The binder covered a mixed surface of shikimate kinase: a helical region with exposed phenylalanines and acidic side chains, a glycine-rich loop, and a second loop of aliphatic and basic residues with its flanking helices. All structures and binding outcomes described here were computed, and none was measured.

Target sequence: MVEQNVILIGFMGVGKTSLGKKLARKLELDFVDTDEIIEQREGKTISVIFEQQGEGYFRNLELNLIDELLKEKGKSESKVISVGGGLPIYNGLSDKLNALGVTIYLQRPAKELFNRLVNAKEQRPLVKKLKEDELLSYIENTLEIREPVYKQAHFVLDRTQQEVNTILKILEEA

Starting design, a 68-residue minibinder with three helices: QNRLGLTPEEFDARMEIQADRFDRMADAREAAGPGGDAAFFKALDIMLSSMDDEELDAFFSLLAEREQ

Per the model, the first mutant, S50F/A64N, probably impaired recognition of the target severely. In binder helix 2, S50 had rested against target I46, and the phenylalanine also reached target D35, F50 and F58. In helix 3, A64 had sat against target P125, whose loop the asparagine only grazed. Binder Q18 lost its contacts with target T45 and S47, so the bulky ring may have shifted the binder.

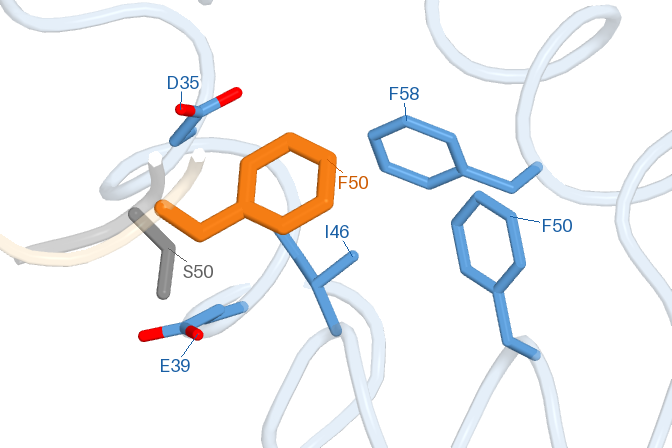
S50F near target D35, I46, F50 and F58, with the old side chain gray, the new one orange and target residues blue. In every panel, a dashed line is a polar contact in that particular model; the description keeps to bonds found in a majority of the models.

Summed up in a word, the prediction for M47F/L48A was worse, and by a wide margin. These helix 2 residues had lain against target S47 and M12, respectively. The mutant could not be placed reliably on the target, leaving no new contacts to interpret.

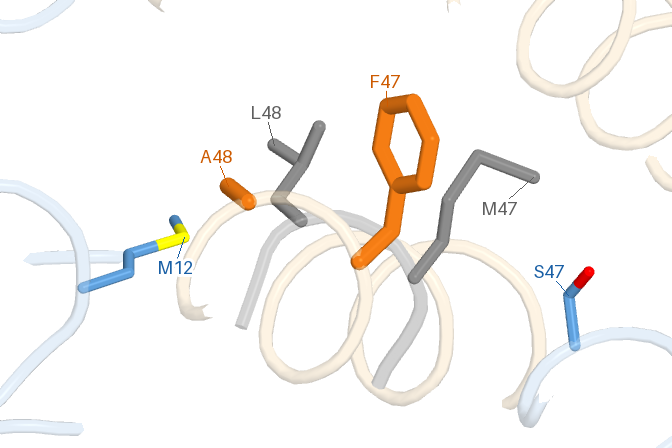
M47F and L48A with target M12 and S47.

For R21K/L63V, the model expected binding to fall steeply. The lysine in helix 1 kept the arginine's salt bridge to target E51, and the valine in helix 3 still touched target V127. Both side chains were shorter, but the contacts did not explain the loss.

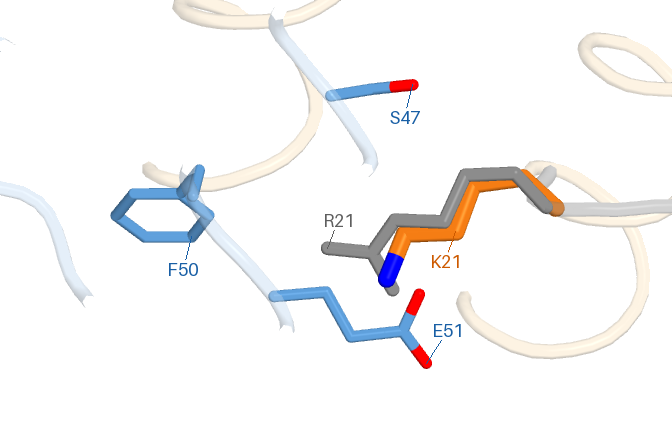
R21K with target S47, F50 and E51.

With I46A/L56R in the binder, the complex was predicted to be much less stable. Binder position 46 still met target F50, and position 56, in helix 3, still met target L117. Alanine offers an aromatic ring less surface, and arginine brings charge to a nonpolar neighbour, so either could have contributed. The salt bridge from binder R14 to target E39 also gave way to one from binder R3.

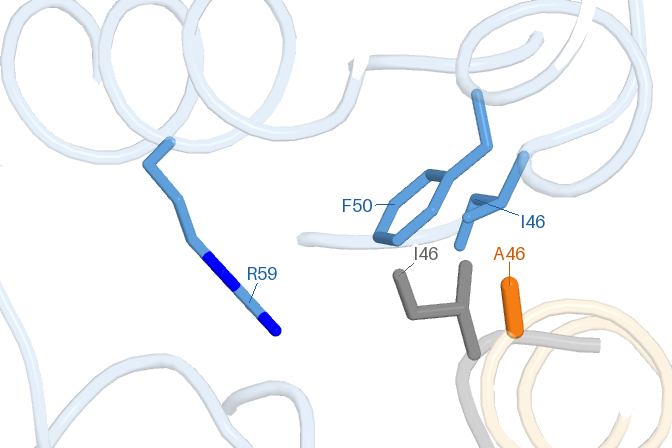
Binder I46A with target I46, F50 and R59.

Were the binder to take on F22W/A64F, the computed result would be a large loss of binding. In helix 1, F22 had leaned on target K129 and L130, whereas the tryptophan lay against target V127. Binder F64 kept the alanine's contact with target P125. The larger rings may have fitted this loop poorly.

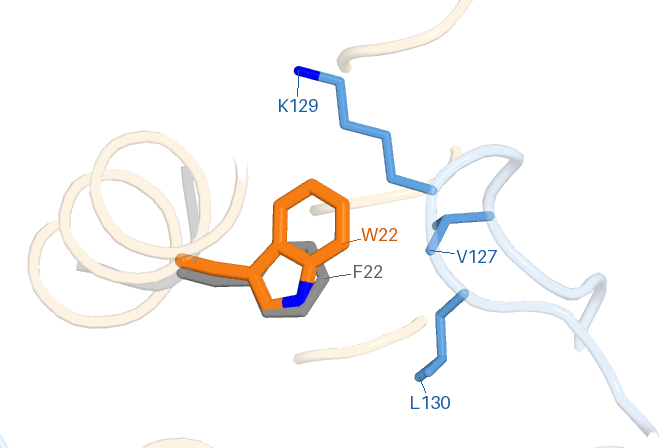
F22W with target V127, K129 and L130.

According to the model, F22V/L48F probably did severe harm to recognition. It shrank the binder side chain beside target K129 and L130 and enlarged the one beside target M12. No trustworthy bound arrangement emerged, so the cause remained open.

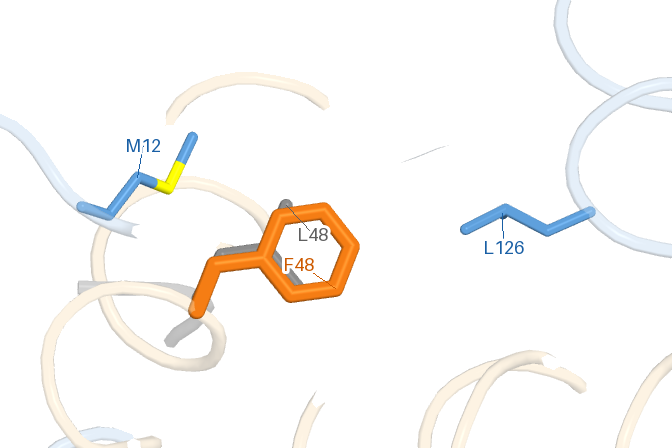
L48F with target M12 and L126.

In brief, I46S/A64E was predicted to be far worse. The serine stayed against target F50, but binder K42 and A43 lost their packing on that ring. The glutamate exchanged the alanine's contact with target P125 for a salt bridge to target R124. That charge pair apparently could not make up for thinner nonpolar cover of target F50.

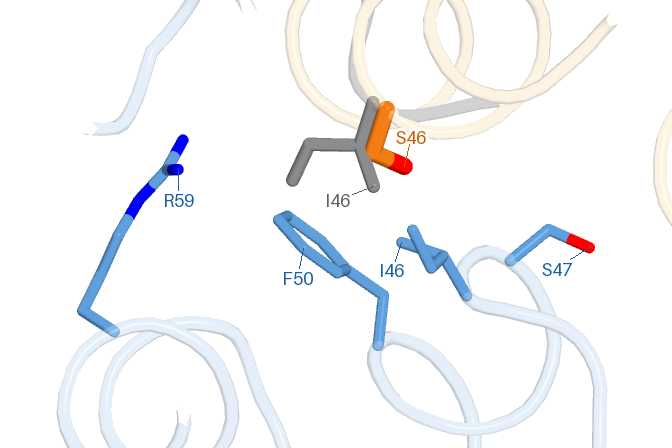
Binder I46S with target I46, S47, F50 and R59.

For L63F/A64T, binding was expected to drop sharply. The phenylalanine stayed on target V127, as the leucine had, while binder position 64 moved from target P125 to R124. Contacts were even added elsewhere, so they offered no clear explanation. The starting sequence was still the working design.

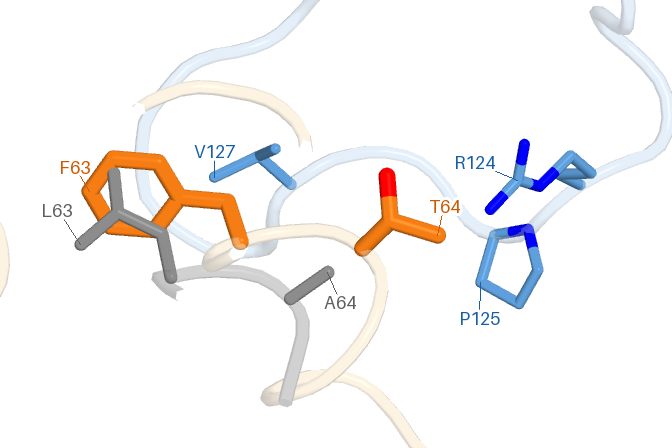
L63F and A64T with target R124, P125 and V127.

Once the binder acquired Q18E/S49M, the modelled complex was more stable. In helix 2, S49 had only brushed target M12 and D35, whereas the methionine settled against target F11, M12 and G85, plausibly filling a nonpolar space that serine was too small to occupy. In helix 1, the glutamate kept the glutamine's packing on target T45 and hydrogen bond to target S47, and added a hydrogen bond to T45. Either replacement could have supplied the gain, and both entered the working design.

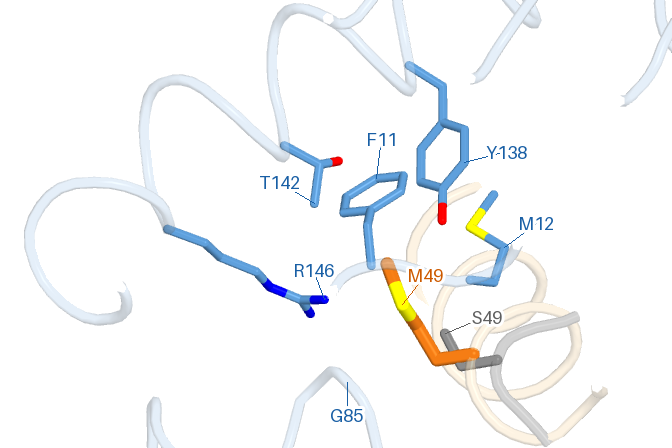
S49M with target F11, M12, G85 and Y138.

Adding R14N/R29Q to that design would, by the prediction, bring a large loss of binding. In helix 1, R14 had paired with target E39 and touched target T45, while R29 had paired with target E134. The asparagine found no lasting partner, and the glutamine hydrogen-bonded to target K131 instead. Binder R3 also lost its bridge to target D33. Weaker pairing with the target's acidic residues was a likely cause.

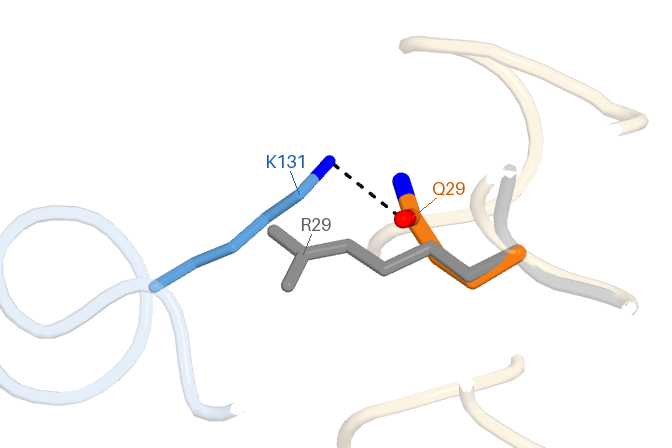
R29Q with target K131, the old binder overlaid on the new pose.

Per the model, F22H/A26F probably weakened recognition greatly. Both helix 1 positions had touched target K129. The histidine only skimmed target V127, while the new phenylalanine spread across target V127, K129 and L130. Binder L44 and L56 came away from target L117 and L130 between them, suggesting that relocating the ring disturbed the seating of the other helices.

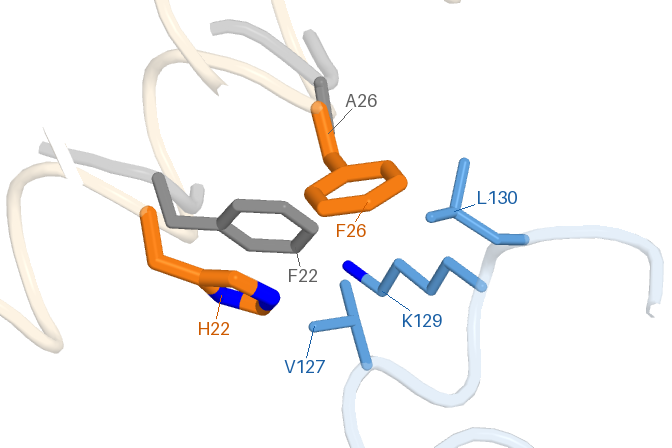
F22H and A26F with target V127, K129 and L130.

The short verdict computed for A43V/L48E was much worse. In helix 2, A43 had adjoined target F50 and L48 had adjoined target M12, and the mutant had no dependable placement. A carboxylate beside methionine or crowding by the valine could have been responsible.

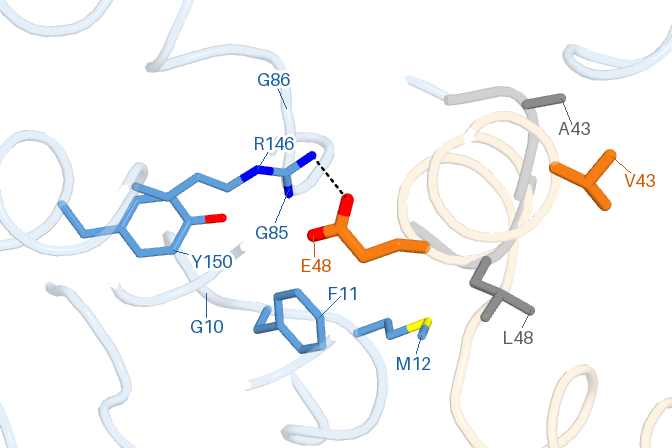
A43V and L48E with target F11, M12, G85 and R146.

For R21V/A28R, the model expected binding to rise. Binder R21 had formed a salt bridge with target E51, and the valine made only glancing contact there. Two turns along helix 1, where A28 had lacked a steady partner, the new arginine took over the bridge. The charge may have been better placed at position 28, though the valine's share could not be separated. Both replacements joined the working design.

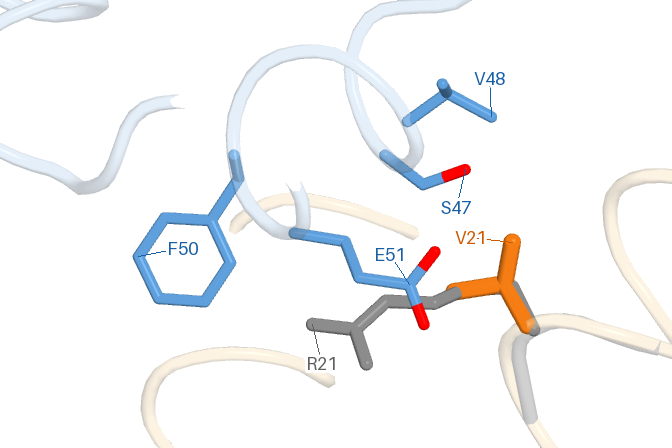
R21V with target S47, V48, F50 and E51.

With R29K/L48Q added, the complex was predicted to be less stable. Binder R29 had bridged to target E134 and hydrogen-bonded to the backbone of target K129. The lysine did neither and sat near the like charge of target K131, so a positive charge alone seemed insufficient. The glutamine gave up the leucine's contact with target M12 for target F11 and L117 and a hydrogen bond to target R116, without rescuing the mutant.

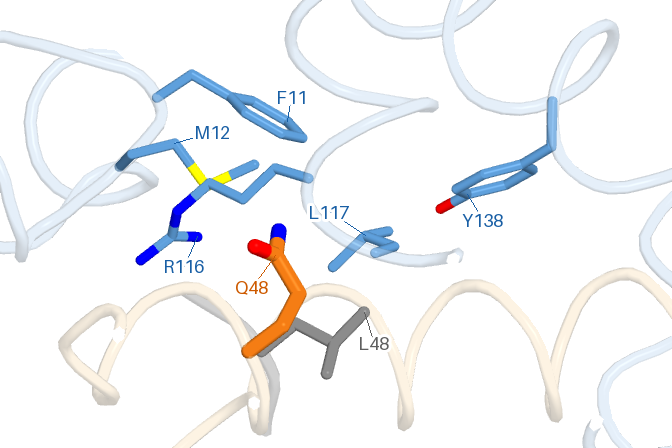
L48Q with target F11, M12, R116 and L117.

Were the working design to take on F22Y/D45E, the modelled result would be a loss of binding. Binder F22 had nestled against target V127 and K129, which the tyrosine scarcely reached. In helix 2, the glutamate kept the aspartate's hydrogen bond to target Y138 and salt bridge to target R146, but binder K42 now lay near target R59 and R146. Looser packing and charge repulsion were both plausible causes.

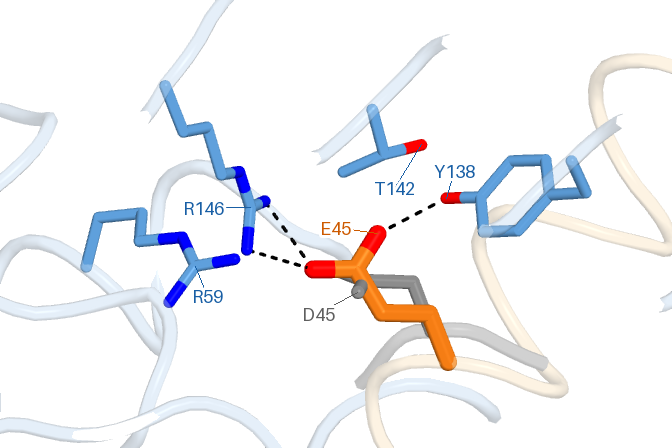
D45E with target R59, Y138, T142 and R146.

The best design overall carried Q18E/R21V/A28R/S49M. It was predicted to bind far better than the start, with a confidently modelled interface.

Final sequence: QNRLGLTPEEFDARMEIEADVFDRMADRREAAGPGGDAAFFKALDIMLMSMDDEELDAFFSLLAEREQ

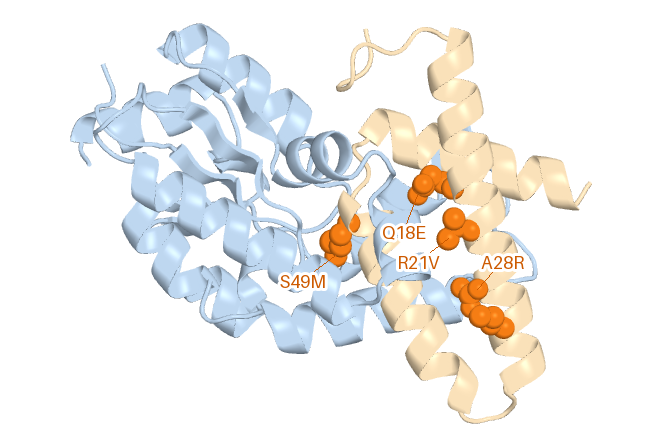
The final complex, with the target pale blue, the binder pale orange and side chains that differ from the start as orange spheres.

The predictions favored a binder whose helix 2 carried a largely nonpolar centre: L48 and M49 against target M12 and its loop, A43 and I46 against target F50, and F41 and L44 against target L130. Binder F22, L56 and L63 extended that packing to target K129, L117 and V127. Around it, they favored matched polar partners, with binder E18 accepting hydrogen bonds from target T45 and S47, binder D45 meeting target Y138 and R146, and arginines at binder positions 14, 28 and 29 facing target E39, E51 and E134.

Because replacements came in pairs, the cautions about single positions remained inferences. The predictions disfavored mutants that replaced binder F22, L48 or A64, shrank binder I46, put a bulky ring at binder position 50, or gave up binder R14 and R29. Even conservative swaps and added contacts were no guarantee. The favored designs filled unused nonpolar space with a flexible side chain while keeping the target's acidic residues paired with arginines.